A methionine lies in the middle of the binding site on this copper-binding protein from an unclassified Limnohabitans, where a loop rich in methionine and proline runs into a strand. The binder is an antibody Fv, with VH and VL each numbered sequentially. Every structure and binding outcome here comes from computation rather than experiment.

Target: MVKFLKPMLSVLVLCGGLSCGMTGMAQTAPQTPQTRSSAAAFTEAEVKKVDLSTGKVTLRHGEIKSLDMPPMTMVFTVKDKSLLQGVVAGDQVRFVVVSENGKLVITELVK

Starting design: VH: QVQLQQSGADLVRPGASVKLSCTASGFDIKDYWLHWVKQRPEQGLEWIGRIDPWKGNTKYAPKFQDKATLTADTSSNTAYLQLSSLTSEDTAVYYCGRHYDESSWGQGTTLTVSS VL: DIVMTQSQKLMSTSVGDRVSITCKASQIVSVFLAWYQQKPGQSPKPLIYLASNRNTGVPDRFTGSGSGTDFTLTINNVQSDDLADYFCLQMHKSPYTFGAGTKLELK

Here is the predicted structure of the unmutated complex.
Amino acid sequence: MVKFLKPMLSVLVLCGGLSCGMTGMAQTAPQTPQTRSSAAAFTEAEVKKVDLSTGKVTLRHGEIKSLDMPPMTMVFTVKDKSLLQGVVAGDQVRFVVVSENGKLVITELVK
Amino acid sequence: QVQLQQSGADLVRPGASVKLSCTASGFDIKDYWLHWVKQRPEQGLEWIGRIDPWKGNTKYAPKFQDKATLTADTSSNTAYLQLSSLTSEDTAVYYCGRHYDESSWGQGTTLTVSS
Amino acid sequence: DIVMTQSQKLMSTSVGDRVSITCKASQIVSVFLAWYQQKPGQSPKPLIYLASNRNTGVPDRFTGSGSGTDFTLTINNVQSDDLADYFCLQMHKSPYTFGAGTKLELK
């Protein structure tokens, strides 16, 4: 039957056998893999300082592979100041930083 | 207020070693990389290396690998640059600086190597 | 080593002018570019980090732009206090390297 029963592509199929295909059940959860790919963009950090008025946060962060940036403490600007609501020095957070128009901005920051 | 206070000017003989200091106030050096920079009028600014005092790791520019040793004492909030086997080429002003963002540099230490 | 080129060593300007100082990297440095100001007898003063962010206390008339290899420091409404040497520094790949500087002077 159709390999489209899901994917699977990878998920499955060694199967020459029919029963194998069904095991792949597609319960693959495509959303799960996609979630993990999105989560791979997160970086762990400790909050050292928050400046809500300027939308800046100082993070002692782990490696940011997408930017070839090693672990260090750096000040980042958030895209939306609401990301800093309830964030205080000492918090352990995960964040996403991207380059937008040649500027680094934090687009997600969660406890 | 973030400040870096460097040791005073020094006059030394060729072949000697010297240890320059950089004491931080207003922040804990454990949290930041600290950089050392050499300045000569005709040679401009040269990056010597940096230290991460929390982990004690260092990186050096290749030309300073055998000349400079960076250390830090987190209990005194002080970083050090040791220069060995001094020659007249080591006559310069030396700066320490906190990494990159919101950074501050020390006032500089003038080193004169003269026979 | 990444070479940072500031093609103008000396720029003459007048108070009130707009000046653009350029810095070009020999390899991609993304946004890991800083600008410093230095006056005679003084230590370098930080102006811009991450290519476009002003350090605390730096007037709005200083702006940084660019990413990758081509960077610009723009000074709007030049004041006499802005007469100094200006250096770029890349901190993307070790060894970190400075431009040779651009001196800004009055006509």

Residues marked VH or VL belong to the binder, and all others to the target.

## Round 1: VH 31 and 101

VH D31P replaces an aspartate that forms salt bridges with Lys48 and Arg60 and a backbone hydrogen bond to Thr73. VH D101E lengthens one that rests against Val75. Introduced together, they are a predicted setback for binding. The Fv docks differently, and neither new residue holds a steady contact. Proline cannot pair with the two positive charges, which may contribute.

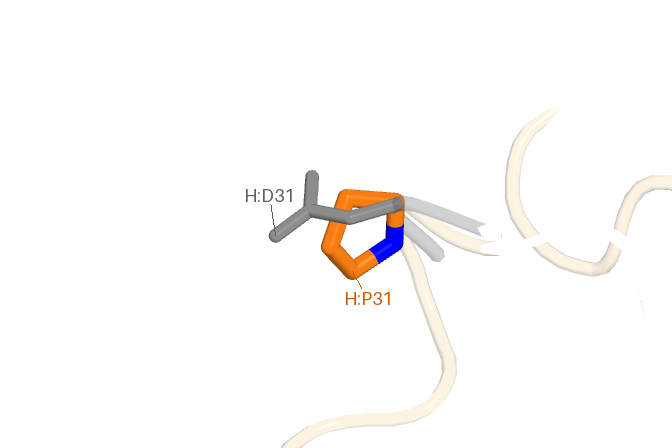
VH D31P, with the old binder overlaid on the new pose and no target residue near enough to draw; close-ups show old side chains gray, new ones orange and the target blue. Each close-up shows one of several predicted models, with close polar atoms joined by dashes; the discussion ignores those that don't recur across predictions.

## Round 2: VH 32, 99 and 100, VL 32

VH Y32W, H99R and Y100K accompany VL F32S. The tyrosines touch Thr73 and Met74 respectively, the histidine grazes Met72 through Met74, and the phenylalanine meets Met69. This variant is expected to bind far more weakly than the current lead, still the starting design. No reliable pose emerges, perhaps because charged and polar groups suit the methionines less than rings do.

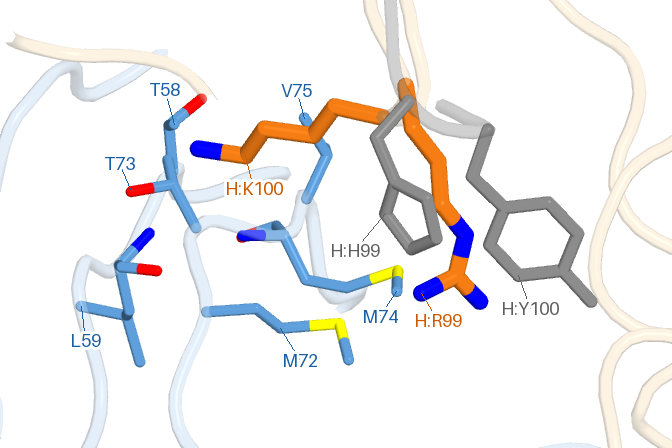
VH Y100K and H99R, overlaid on the earlier pose near Met72, Thr73, Met74 and Val75.

## Round 3: VH 32 and 101, VL 31

VH Y32R, VH D101E and VL V31M alter the residues against Thr73, Val75 and the Gly102/Leu104 pair, respectively. The variant is expected to lose much of its affinity. Its placement is uncertain, though the longer side chains may fit poorly.

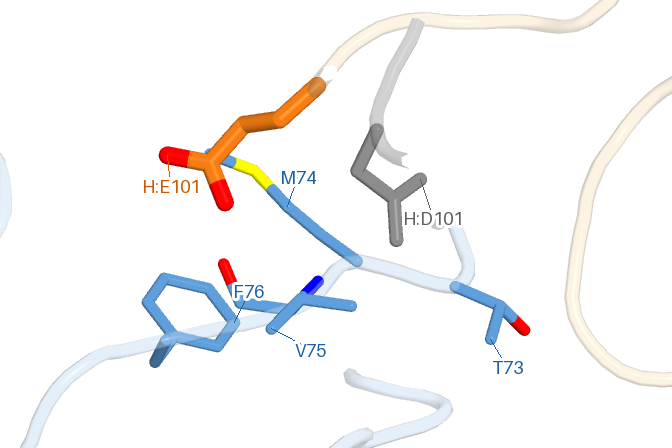
VH D101E near Thr73, Met74, Val75 and Phe76.

## Round 4: VH 31 and 101

VH D31N neutralizes the partner of Lys48 and Arg60, while VH D101E extends the side chain at Val75. With both, the modelled binder appears to bind far less tightly. No convincing complex forms. Asparagine keeps aspartate's size but cannot make salt bridges, a plausible cost that is inseparable here from the glutamate's effect.

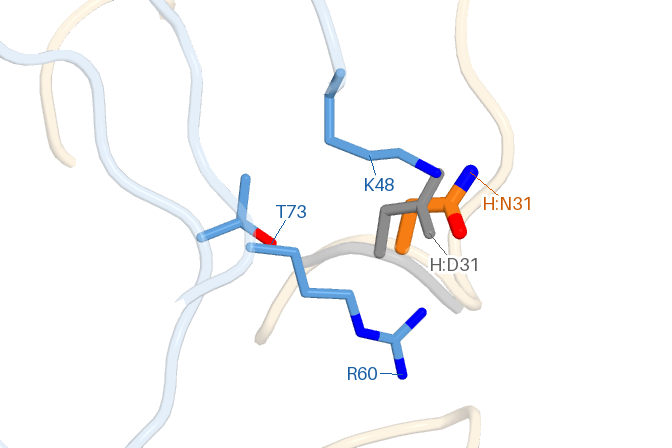
VH D31N, overlaid on the earlier pose beside Lys48, Arg60 and Thr73.

## Round 5: VH 31 and 32

VH D31F puts a ring in place of the acid at Lys48 and Arg60, and VH Y32R replaces the ring on Thr73. Predicted affinity comes out far behind the current lead's, without a dependable pose. Removing a negative charge and adding a positive one probably suits this basic patch poorly.

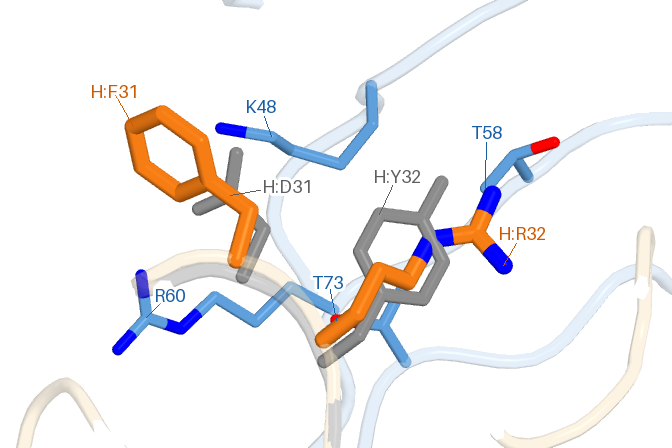
VH D31F and Y32R, overlaid on the earlier pose near Lys48, Thr58, Arg60 and Thr73.

## Round 6: VH 58, VL 92

VH T58I changes a residue with no steady contact, and VL H92R changes one that only brushes Asp68. The pair is a predicted improvement for binding and is carried forward. VL Arg92 forms a salt bridge with Asp68 and hydrogen-bonds to the Leu67 backbone, while VH Ile58 stays uninvolved. Arginine's reach and charge are the likely explanation, although it is not tested alone.

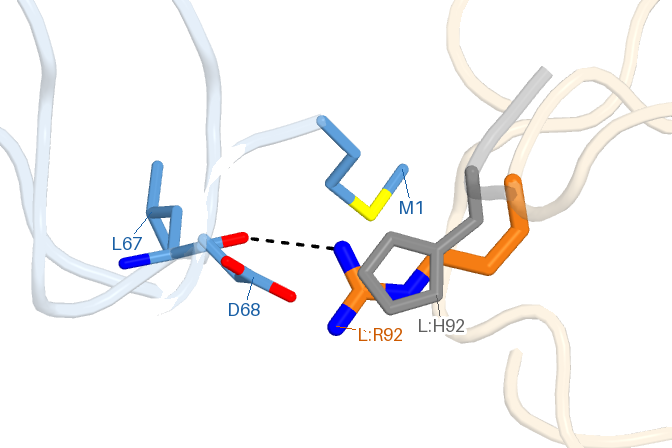
VL H92R near Met1, Leu67 and Asp68.

## Round 7: VH 34 and 52, VL 31

VH L34I alters a noncontacting residue, VH D52L one that skims Pro71, and VL V31I one that leans on Leu104. The variant is predicted to show stronger binding, and it becomes the current lead. All three positions keep their contact patterns. Elsewhere, VH Asp31 gains packing against Arg60 and VL Ser52 a backbone hydrogen bond to Lys103, while VH Trp33 leaves Pro70. Greater hydrophobicity near Pro71 and Leu104 may help.

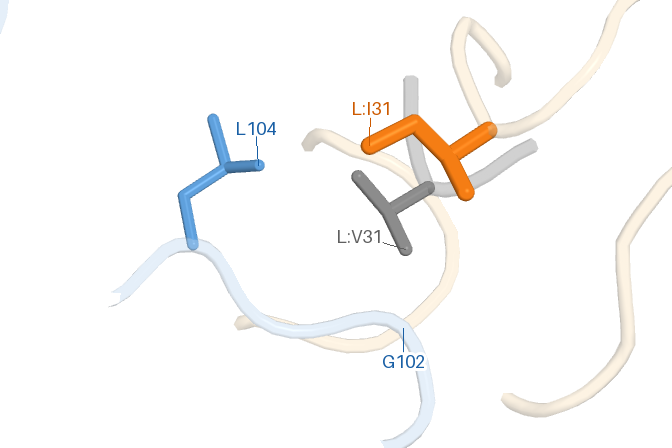
VL V31I beside Gly102 and Leu104.

## Round 8: VH 31 and 52, VL 32

VH D31E lengthens the acid at Lys48 and Arg60, VH L52Y enlarges the residue skimming Pro71, and VL F32I replaces the ring on Met69. The variant is predicted to lose considerable affinity. VH Glu31 preserves both salt bridges, but VH Tyr52 makes only glancing contacts and VL Ile32 misses Met69. VH Lys55 also loses Pro71, VL Leu50 loses Met74, and VL Ser52 loses its bond to Lys103. Charge pairing apparently cannot offset poorer packing.

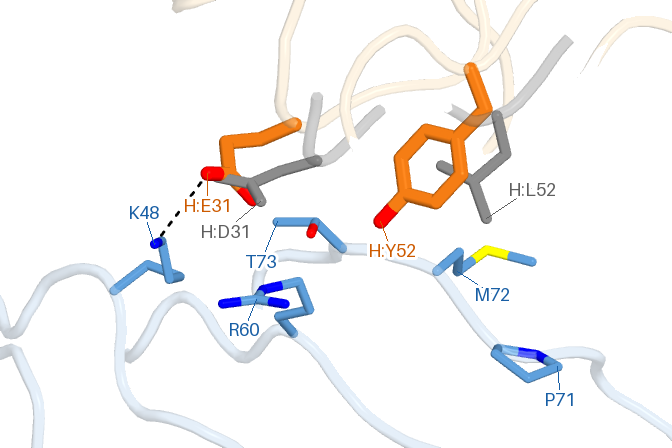
VH D31E and L52Y near Lys48, Arg60, Pro71, Met72 and Thr73.

## Round 9: VH 31, 100 and 101, VL 49

VH D31N changes the partner of Lys48 and Arg60, and VH Y100I the ring on Met72 and Met74. VH D101S and VL Y49Q alter residues that respectively press on and graze Val75. With these four, the modelled binder appears to bind much less tightly and finds no credible orientation. Losing charge pairing and aromatic packing together may be responsible.

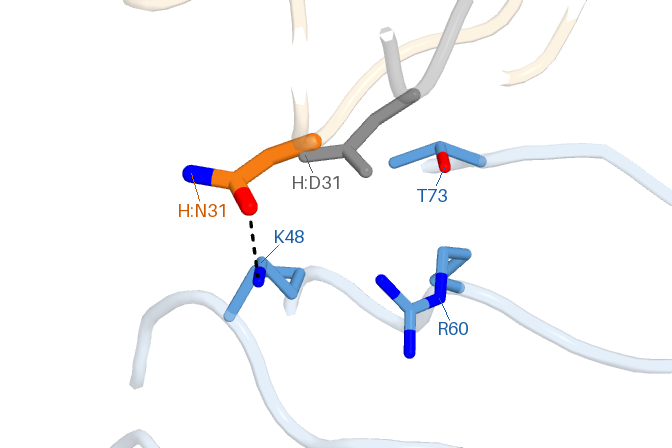
VH D31N near Lys48, Arg60 and Thr73.

## Round 10: VL 32 and 53

VL F32I replaces the ring on Met69, and VL N53L an amide at the fringe of Gly102 and Lys103. Computed affinity comes out far behind the current lead's. VL Leu53 settles against Gly102 and Leu104, but VL Ile32 only grazes Asp68 and Met69. The pose shifts, and VH Trp33 and VH Lys55 lose Pro71. Isoleucine probably lacks the reach and flat face that methionine favors.

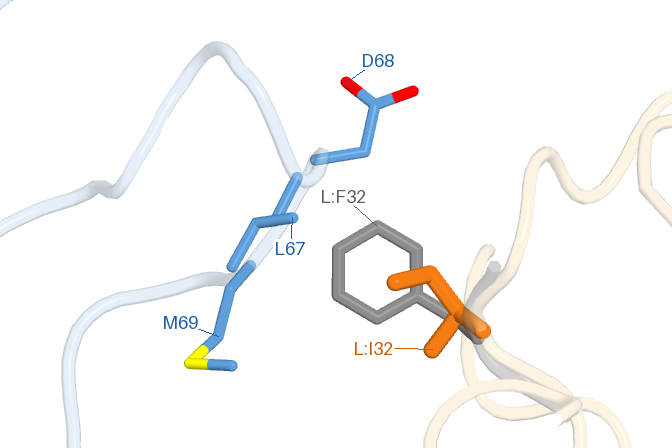
VL F32I near Leu67, Asp68 and Met69, with the old binder overlaid on the new pose.

## Round 11: VH 100 and 101, VL 32

VH Y100D and VL F32I replace the rings on Met72, Met74 and Met69, while VH D101K reverses the charge beside Val75. Together they are a large predicted setback, leaving no trustworthy pose. The nonpolar methionines are presumably left poorly covered.

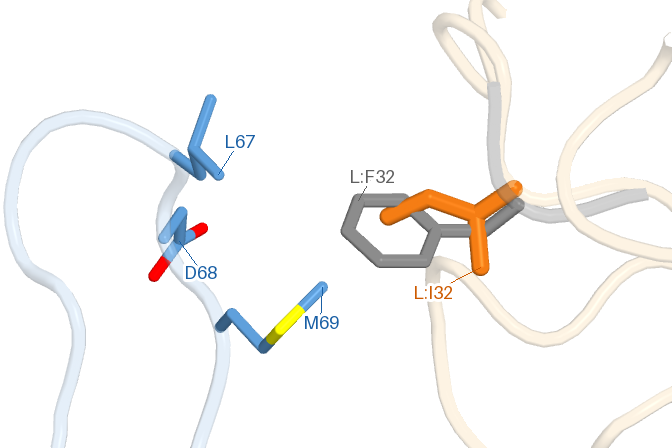
VL F32I, overlaid on the earlier pose near Leu67, Asp68 and Met69.

## Round 12: VH 32 and 100, VL 31

VH Y32G and Y100T shrink the residues on Thr73 and on Met72 and Met74, while VL I31Y enlarges the one on Leu104. The variant is expected to show far weaker binding. The model cannot place it with confidence, possibly because gaps open in one region as another becomes crowded.

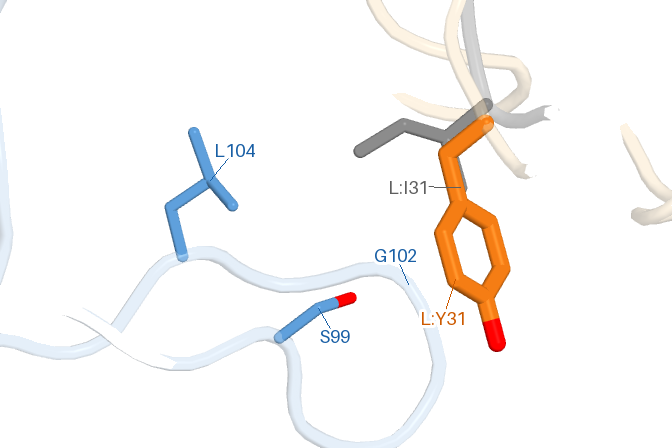
VL I31Y near Ser99, Gly102 and Leu104.

## Round 13: VH 57, VL 55

VH N57E and VL N55Q replace asparagines with no lasting target contact. The variant is expected to gain affinity and becomes the current lead. Neither new residue engages the target, so the contacts do not explain the gain.

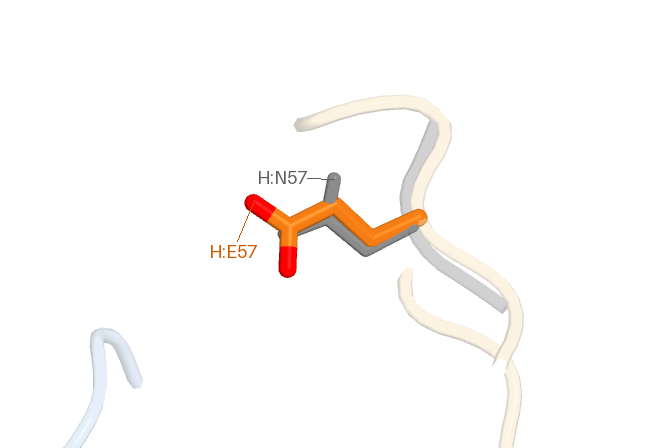
VH N57E, with the old binder overlaid on the new pose and no target residue within drawing range.

## Round 14: VH 55, 56 and 102, VL 91

VH K55I changes a residue lying on Pro71, while VH G56R, VH E102Q and VL M91E change residues without steady contacts. With these substitutions, the binder is predicted to bind more tightly, and all four are kept. VH Ile55 stays on Pro71, the other three remain uninvolved, and VH Trp54 gains contact with His61. Isoleucine may suit the proline ring better, but no substitution can be singled out.

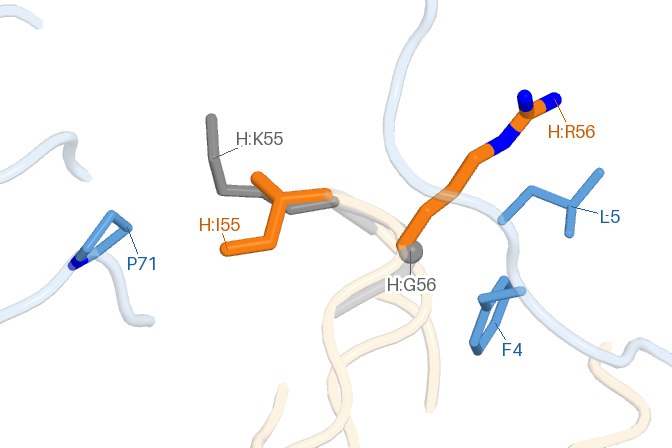
VH K55I and G56R near Phe4, Leu5 and Pro71, with the old binder overlaid on the new pose.

## Round 15: VH 33 and 55, VL 32 and 52

VH W33I replaces a residue that touches Met72 and hydrogen-bonds to the Pro71 backbone, and VH I55E one resting on Pro71. VL F32V shrinks the partner of Met69, and VL S52F replaces a serine hydrogen-bonded to Gly102 and Lys103. Predicted affinity comes out far behind the current lead's. The pose shifts: VH Ile33 keeps only Met72, VH Glu55 disengages, VL Val32 merely brushes the loop, and VL Phe52 only packs against Gly102. The lost hydrogen bonds and looser packing probably both contribute.

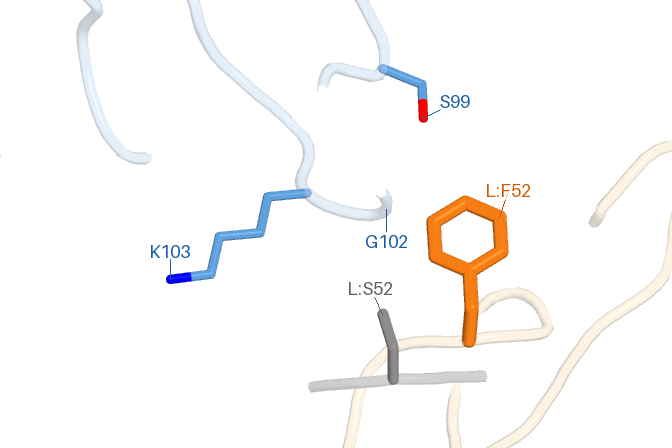
VL S52F near Ser99, Gly102 and Lys103.

## What the target favors

The best design is the lead from round 14, which combines the substitutions of rounds 6, 7, 13 and 14. It has a confidently modelled interface and is predicted to bind far better than the start.

Final design: VH: QVQLQQSGADLVRPGASVKLSCTASGFDIKDYWIHWVKQRPEQGLEWIGRILPWIREIKYAPKFQDKATLTADTSSNTAYLQLSSLTSEDTAVYYCGRHYDQSSWGQGTTLTVSS VL: DIVMTQSQKLMSTSVGDRVSITCKASQIVSIFLAWYQQKPGQSPKPLIYLASNRQTGVPDRFTGSGSGTDFTLTINNVQSDDLADYFCLQERKSPYTFGAGTKLELK

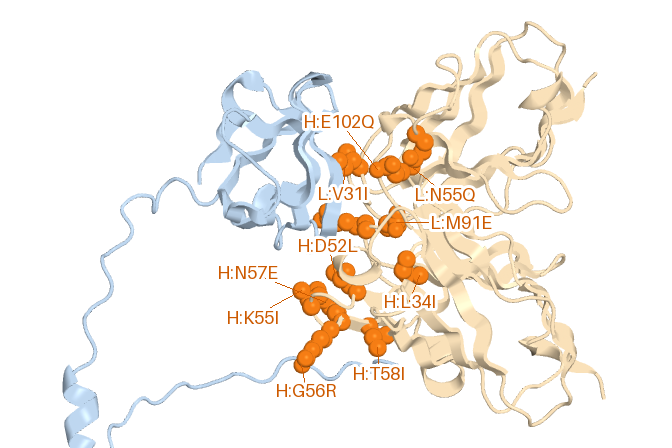
The final complex, with the target pale blue, the binder pale orange and side chains that differ from the start as orange spheres.

The predictions favor a nonpolar center flanked by complementary charges. VH Asp31 pairs with Lys48 and Arg60, and VL Arg92 with Asp68. Aromatic rings cover the middle: VL Phe32 on Met69, VH Trp33 on Met72, VH Tyr32 on Thr73, and VH Tyr100 on Met72 and Met74, with VH Trp54 against Arg60, His61 and Pro71. Aliphatic side chains fill in, with VH Ile55 on Pro71, VL Leu50 on Met69 and Met74, and VL Ile31 on Leu104. Small polar residues, VH Asp101 and VL Ser52, bond to the target backbone at Val75 and Gly102.

Because every substitution is tested in combination, individual roles remain inferences. Still, the predictions argue against replacing VH Asp31 or VH Asp101, and against trading the central rings for smaller or charged side chains. They favor keeping that core and refining its rim.